A lone glutamate projects from a beta strand of the target, a PEP-CTERM sorting domain-containing protein from Corallococcus, offering a negative charge beside a patch of small and nonpolar side chains. An 89-residue helical minibinder lies across this surface. Every structure and outcome here is a computer prediction, untested by experiment.

Target sequence: MADAGYRSIEVSVVNNTQATLNVRTATITGVDTGWIDGEQATVGEPIEQYAGALWGVSTDNPAATAGATVHLSGFGNVPVAIDFRNDQFGTSTVNATGNDKIRTSVGQLQTSDPNHTIFQVELLPAQTIAHTQALALRGVGGIAGLLAAHKKDK

Starting binder sequence: NLVRKYFKKARKLVKVAKNSEQFQYVIIAIYWLKESAFNPTFSKEKLEKYFKIFDKYYEKILKEKDPEKRLELMKKLVKELKEYYEKNQ

Computed backbone of the complex, before any changes:
């Protein structure tokens, strides 16, 4: 059972929106790439409000990009798209595209080995109202605060 | 192998996280496990001791029913993993 292979990228996804989202599609985009065991995005997987999922792909091929694209449906006019990849040069890219109801925030948990990266995507309400703003600040503060505290305290 | 064993345990903690704050701390714990496992200066012996820190908290977290106490255990796990890594890299 392959763990992280030669190259990997993992994405934690936190749903701080008002609705349950479901994995509508999950497609590996890299060659010689597979889901890390226990970190597969599975069609029909729910991510409830204030819940999260951890997805990851890896490859044993040093010349390959490890990558996948996941679409989440159930809230907003089109599915949220999360595209993540770590290319043959150890350059990771995470593009999280929201919709009319959902905005996204992407942060990296910096690792010393660029061939093995981990990111966090937070899904937040797109429109700000007093209640929604308080919820979004609590969610953003948690992720941003934890990422900053881990780097600065080193 | 040992690294695969502990990442499997860590993924179990992801599944028992009951709110976004617990989930975030489990992800940070996975970050520190990943950082240790892929740091070439981290000897096999250091990594084994590092994994024993994980074991110290793992069963307690699984068994703890009070979400606030469970979160405190997760925070302690993260703190000890971070401190050991910083001291021993």

The binder's second helix makes most of the contacts. Its Phe23 and Ile27 cover the patch around target Ser12, its Lys34 pairs with the glutamate, Glu10, and its Tyr31 and Glu35 meet the target loop from Leu109 to Ser112. Each step mutates the binder and compares the result with the current lead, initially the starting design.

## Step 1: positions 11, 31 and 35

What happens on changing arginine 11 to threonine, tyrosine 31 to tryptophan and glutamate 35 to leucine? Predicted binding is greatly reduced. Thr11, in the first helix, loses arginine's salt bridge to target Glu39. Trp31 gives up target Thr111 and His150, and Leu35 cannot hydrogen-bond through its side chain to target Ser112. The binder shifts, and no single mutation can be blamed.

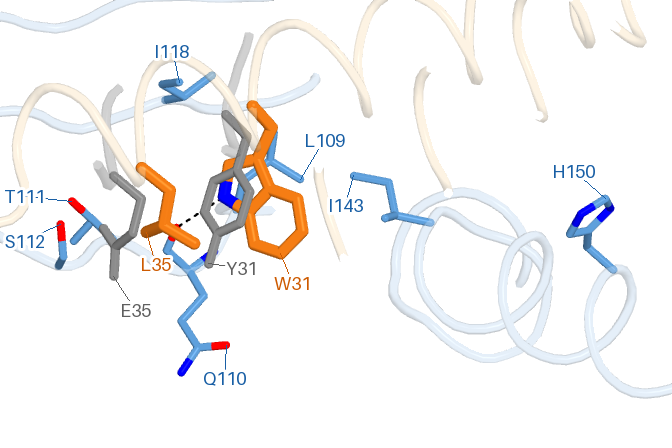
Tyrosine 31 to tryptophan and glutamate 35 to leucine near target Leu109 to Ser112, with old side chains gray, new ones orange and target residues blue. In every panel, a dashed line is a polar contact in that particular model; the text goes by what most predictions agree on, which may be fewer bonds.

## Step 2: position 1

How does asparagine 1 to aspartate fare? Predicted binding is improved, and this becomes the current lead. Neither terminal residue holds a steady contact with the target. Binder Lys34 gains packing against target Ile118, but the link to this distant mutation is unclear.

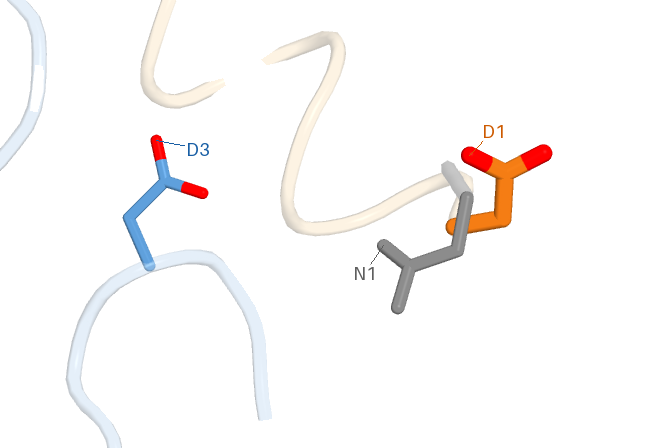
Asparagine 1 to aspartate, with target Asp3.

## Step 3: positions 21 and 38

What comes of glutamate 21 to tyrosine with phenylalanine 38 to tyrosine? The calculation favors the pair, and both are kept. Position 21 goes from grazing the target to making no lasting contact. Like phenylalanine, Tyr38 rests on target His116, but it also reaches Ala2 and Asp113 and hydrogen-bonds to the backbone of Asp3 and Ala4. Its added hydroxyl is a plausible source of the gain, though it is not tested alone.

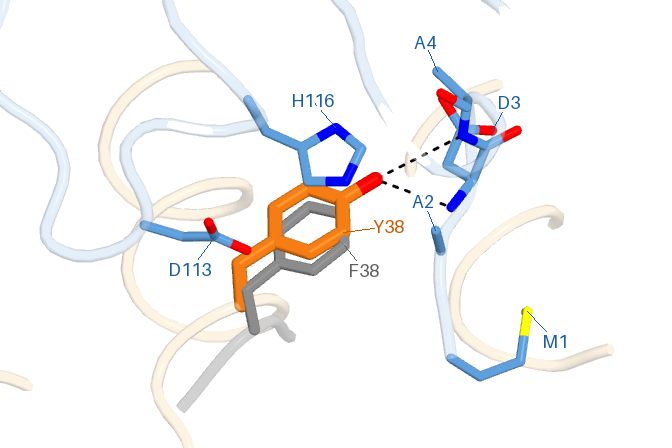
Phenylalanine 38 to tyrosine, with target Met1 to Ala4, Asp113 and His116.

## Step 4: positions 11, 27 and 31

What follows from arginine 11 to glutamine, isoleucine 27 to valine and tyrosine 31 to histidine? The calculation strongly disfavors them. Gln11 hydrogen-bonds to target Glu39 but loses the salt bridges to it and Asp3. The shorter Val27 no longer reaches target Leu54, and His31 leaves Thr111. The binder moves, perhaps because several supports weaken together.

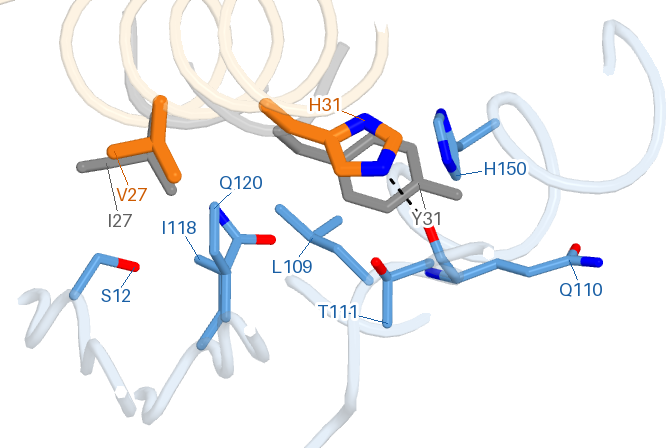
Isoleucine 27 to valine and tyrosine 31 to histidine, with target Ser12 and Leu109 to Thr111.

## Step 5: positions 19 and 27

How does the model treat asparagine 19 to phenylalanine with isoleucine 27 to leucine? Predicted binding is sharply reduced, and the binder cannot be placed reliably. In the current lead, loop residue Asn19 only brushes target Tyr50, while Ile27 sits against target Ser12 and Leu54. Leucine's different branching may fit poorly there, but Phe19 could also be responsible.

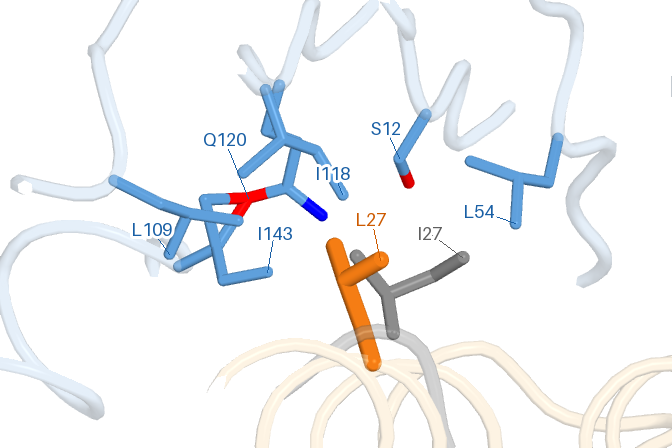
Isoleucine 27 to leucine, with target Ser12, Leu54 and Ile118.

## Step 6: positions 8 and 35

What about lysine 8 to phenylalanine and glutamate 35 to arginine? This pair is heavily disfavored by the calculation. Position 8 loses only a faint touch on target Asp37. Glu35 hydrogen-bonds to both the backbone and side chain of target Ser112, whereas Arg35 merely skims the loop, suggesting that a long, positive side chain suits it poorly. The binder shifts, and its Val14 leaves target Leu54.

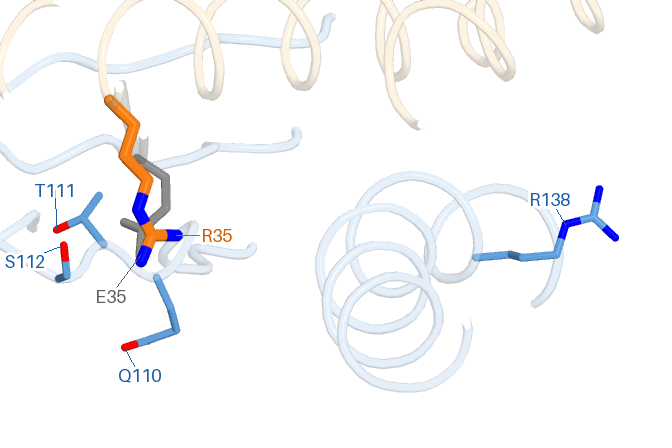
Glutamate 35 to arginine, with target Gln110, Thr111 and Ser112.

## Step 7: positions 23 and 38

What is the effect of phenylalanine 23 to tyrosine with tyrosine 38 to methionine? Predicted binding is much reduced, with no dependable placement. Phe23 lies over target Ser12, Val14, Gly52 and Ala53, where an added hydroxyl may lack room or a partner. Methionine also removes Tyr38's ring and hydroxyl, so either mutation could be the cause.

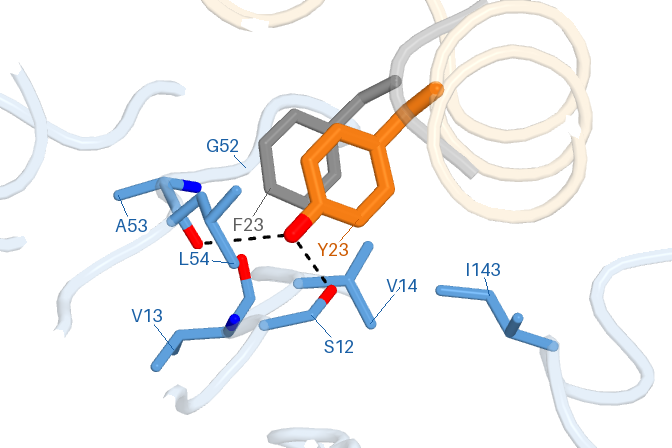
Phenylalanine 23 to tyrosine, with target Ser12 to Val14 and Gly52 to Leu54.

## Step 8: positions 31 and 75

Where do tyrosine 31 to phenylalanine and lysine 75 to asparagine lead? Predicted binding is reduced. Phe31 keeps the packing on target Leu109, Gln110 and Thr111 but loses the hydrogen bond to Gln110's backbone. Position 75, in the fourth helix, has no steady target contact either way, making the missing hydroxyl the likelier explanation.

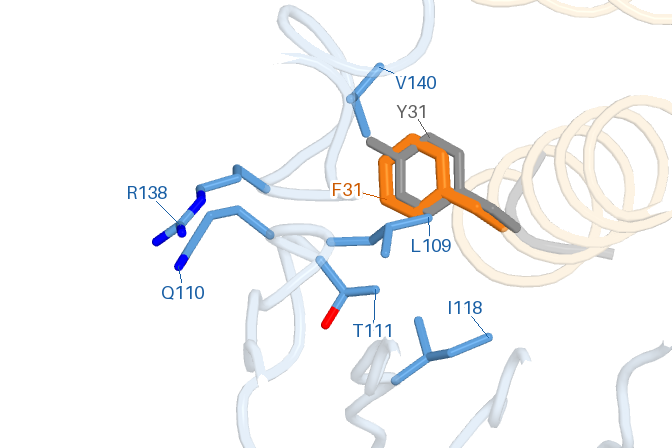
Tyrosine 31 to phenylalanine, with target Leu109, Gln110 and Thr111.

## Step 9: position 3

What does valine 3 to tryptophan do? The calculation disfavors it. Valine, early in the first helix, lightly touches target Met1 and Asp3, while tryptophan finds no stable partner. Binder Tyr38 also loses its hydrogen bond to Asp3's backbone, so the bulky ring may disturb the target's N-terminus.

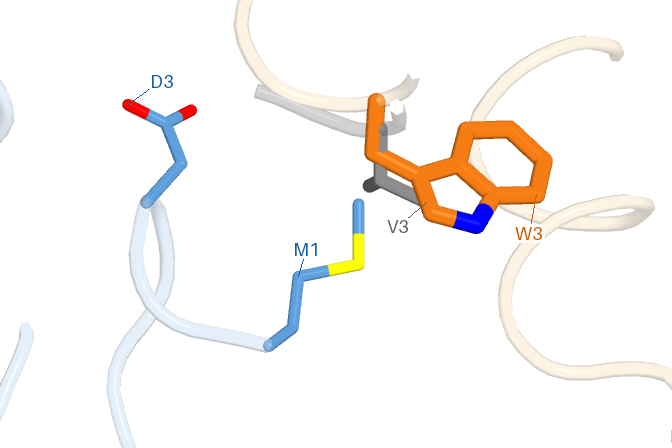
Valine 3 to tryptophan, with target Met1 and Asp3.

## Step 10: position 35

How does glutamate 35 to glutamine compare? Predicted binding is greatly reduced. Gln35 keeps target Thr111 and the hydrogen bond to Ser112's backbone, but loses the packing on Ser112 and the bond to its side chain. Binder Lys34 also leaves target Ile118. In this setting, the amide appears to hold the loop less well than the carboxylate.

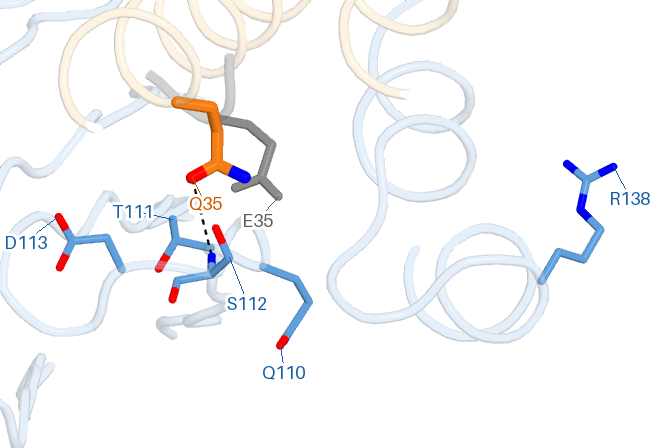
Glutamate 35 to glutamine, with target Gln110 to Asp113.

## Step 11: position 27

What happens with isoleucine 27 to phenylalanine? The calculation strongly disfavors it. The ring keeps target Ser12 and Leu54 and adds Leu109 and Ile118, yet the binder shifts, its Val14 leaving target Leu54 and its Tyr31 leaving Thr111. The larger side chain seems to win its contacts by displacing others.

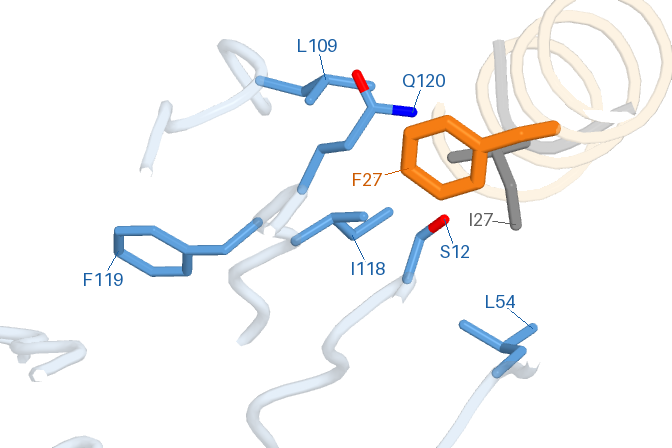
Isoleucine 27 to phenylalanine, with target Ser12, Leu54, Leu109 and Ile118.

## Step 12: positions 8, 24 and 37

What results from lysine 8 to phenylalanine, glutamine 24 to glutamate and alanine 37 to aspartate? Predicted binding is steeply reduced, and the binder's position becomes uncertain. In the current lead, Gln24 rests on target Leu146, while Lys8 and Ala37 make little or no contact. A charge beside that leucine may be costly, as may the overall move toward negative charge.

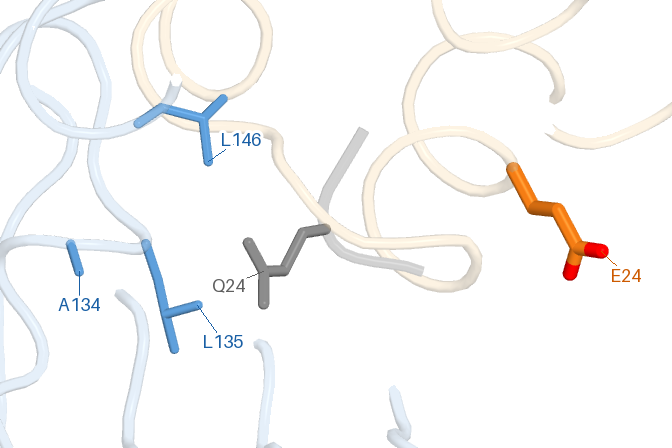
Glutamine 24 to glutamate, laid onto the earlier design's pose, with target Ala134, Leu135 and Leu146.

## Step 13: position 34

How does lysine 34 to serine fare? It is heavily disfavored by the calculation. Lysine forms a salt bridge with target Glu10 and packs on Ile118, whereas serine only grazes target Met1 and Ile118. The site probably needs both the lysine's reach and its charge.

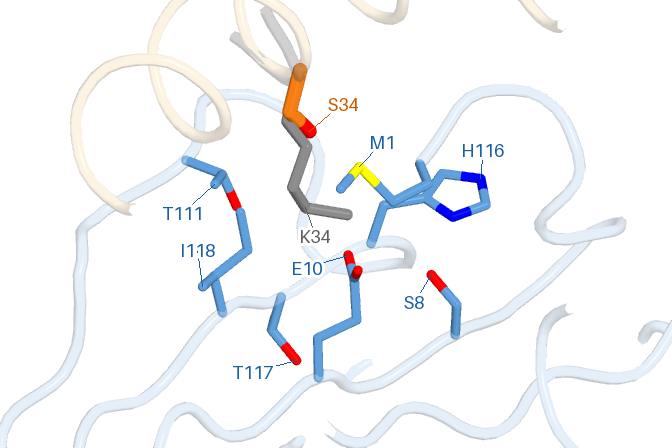
Lysine 34 to serine, with target Met1, Glu10 and Ile118.

## Step 14: position 26

What comes of valine 26 to alanine? Predicted binding is improved, and the mutation joins the current lead. Neither residue steadily touches the target, but binder Arg4 gains packing on target Asp3, and Lys34 on His116. The smaller side chain may let the second helix settle differently, though the contacts do not establish this.

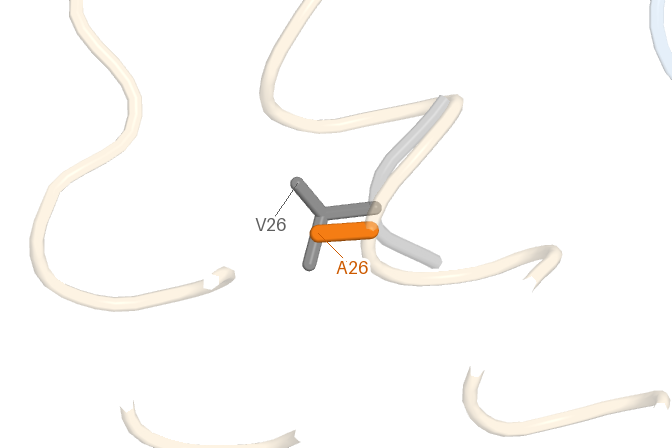
Valine 26 to alanine, with no target residue close enough to draw.

## Step 15: positions 31, 35 and 50

What follows from tyrosine 31 to lysine, glutamate 35 to methionine and tyrosine 50 to leucine? The calculation favors the combination, and all three are carried forward. Lys31 packs less widely but preserves the contact with target Leu109 and the hydrogen bond to Gln110's backbone. Met35 lies along target Gln110 to Ser112, and the binder's backbone hydrogen-bonds to Ser112 at positions 34, 35, 38 and 39. Position 50, in the third helix, has no steady target contact before or after.

Glutamate is therefore replaceable at 35 in this combination. Flexible side chains may let the helix sit closer to the loop, although no mutation can take sole credit.

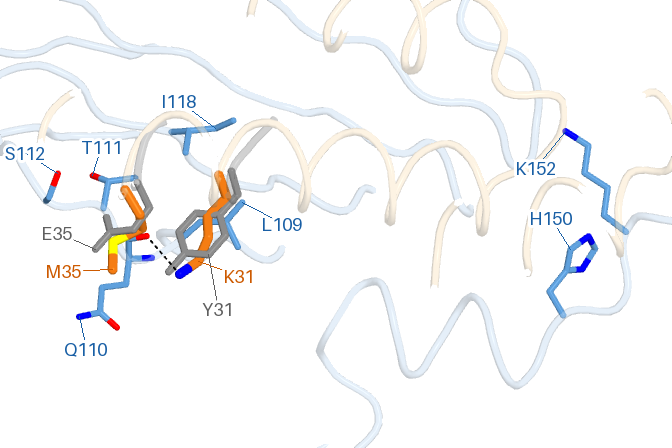
Tyrosine 31 to lysine and glutamate 35 to methionine, with target Leu109 to Ser112.

## Step 16: position 34

What does lysine 34 to phenylalanine do? Predicted binding is greatly reduced. The ring packs on target Glu10, Thr111 and His116, but loses the salt bridge and the contacts with Ser112, Thr117 and Ile118. As with serine, Glu10 loses its positive partner, and bulk apparently cannot compensate.

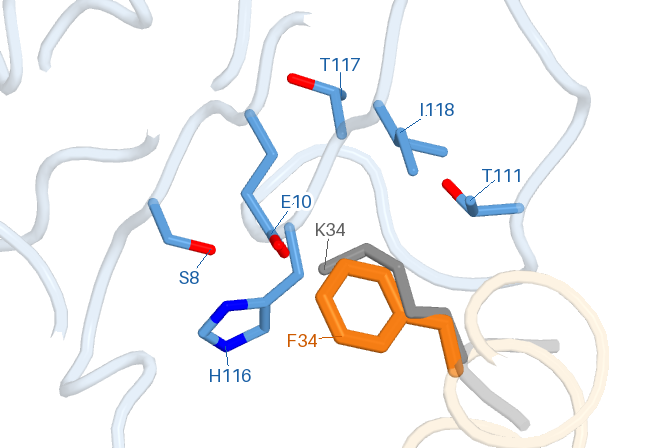
Lysine 34 to phenylalanine, with target Glu10, Thr111 and His116 to Ile118.

## Step 17: positions 3, 23 and 24

What about valine 3 to leucine, phenylalanine 23 to tryptophan and glutamine 24 to asparagine? The calculation strongly disfavors them and yields no trustworthy complex. Tryptophan may overfill Phe23's place by target Gly52 and Ala53, and asparagine may be too short for the hydrogen bond Gln24 now makes to target Gln120. Val3 is peripheral, but the effects cannot be separated.

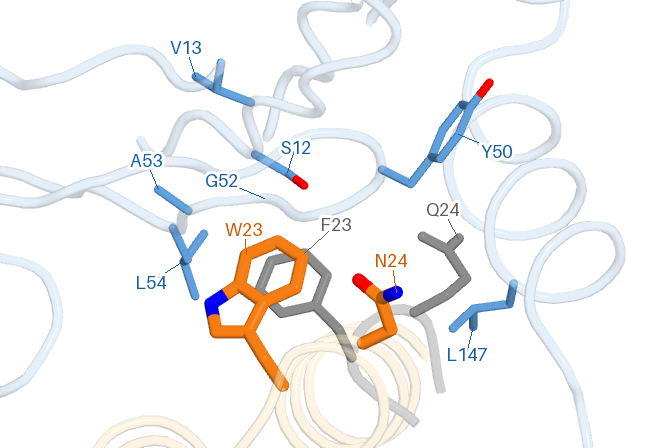
Phenylalanine 23 to tryptophan and glutamine 24 to asparagine, with target Ser12 and Gly52 to Leu54.

## Step 18: positions 15, 23 and 34

What happens with lysine 15 to threonine, phenylalanine 23 to valine and lysine 34 to glutamate? Predicted binding is sharply reduced, and no reliable arrangement emerges. The mutations remove the lysine that hydrogen-bonds to target Gly38's backbone and the ring covering target Val14, and put a negative charge where Lys34 meets target Glu10. Repulsion is a likely contributor, though not isolated here.

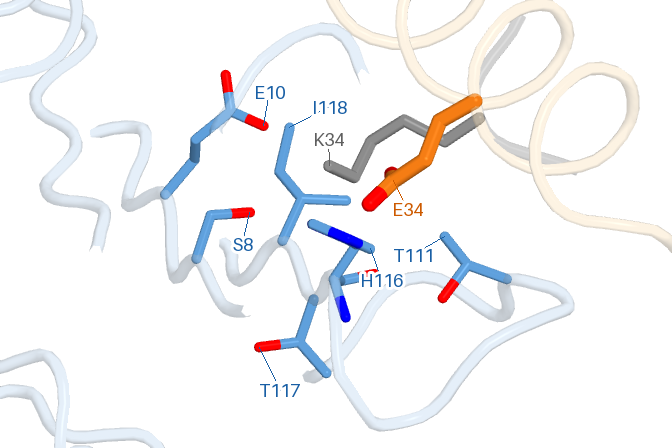
Lysine 34 to glutamate, laid onto the earlier design's pose, with target Glu10 and His116 to Ile118.

## What the target wants

The best design is the lead from step 15, carrying Asp1, Tyr21, Ala26, Lys31, Met35, Tyr38 and Leu50. Its predicted binding is greatly improved over the start, and its interface is modelled with confidence.

Final binder sequence: DLVRKYFKKARKLVKVAKNSYQFQYAIIAIKWLKMSAYNPTFSKEKLEKLFKIFDKYYEKILKEKDPEKRLELMKKLVKELKEYYEKNQ

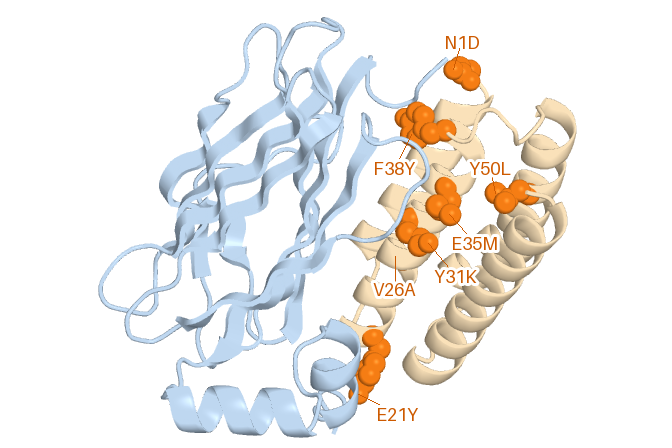
The final complex, with the target pale blue, the binder pale orange and side chains that differ from the start as orange spheres.

The predictions favor a long, positive side chain at binder position 34, facing target Glu10. They favor closely fitted nonpolar residues on the neighboring patch: phenylalanine at 23 and isoleucine at 27. Along the target's Leu109 to Ser112 loop, they prefer a hydrogen-bond donor at 31 and close contact at 35, best supplied by lysine and methionine together. Tyrosine at 38 reaches the target's N-terminal backbone, arginine at 11 pairs with target Asp3 and Glu39, and glutamine at 24 bonds to target Gln120.

The predictions argue against removing the charge at 34, placing bulky rings at 3 or 27, or swapping glutamate for glutamine at 35. Replacements at 11, 23 and 24 are also disfavored, though they appear only alongside other mutations. Overall, the calculation favors matched shape and charge over added bulk.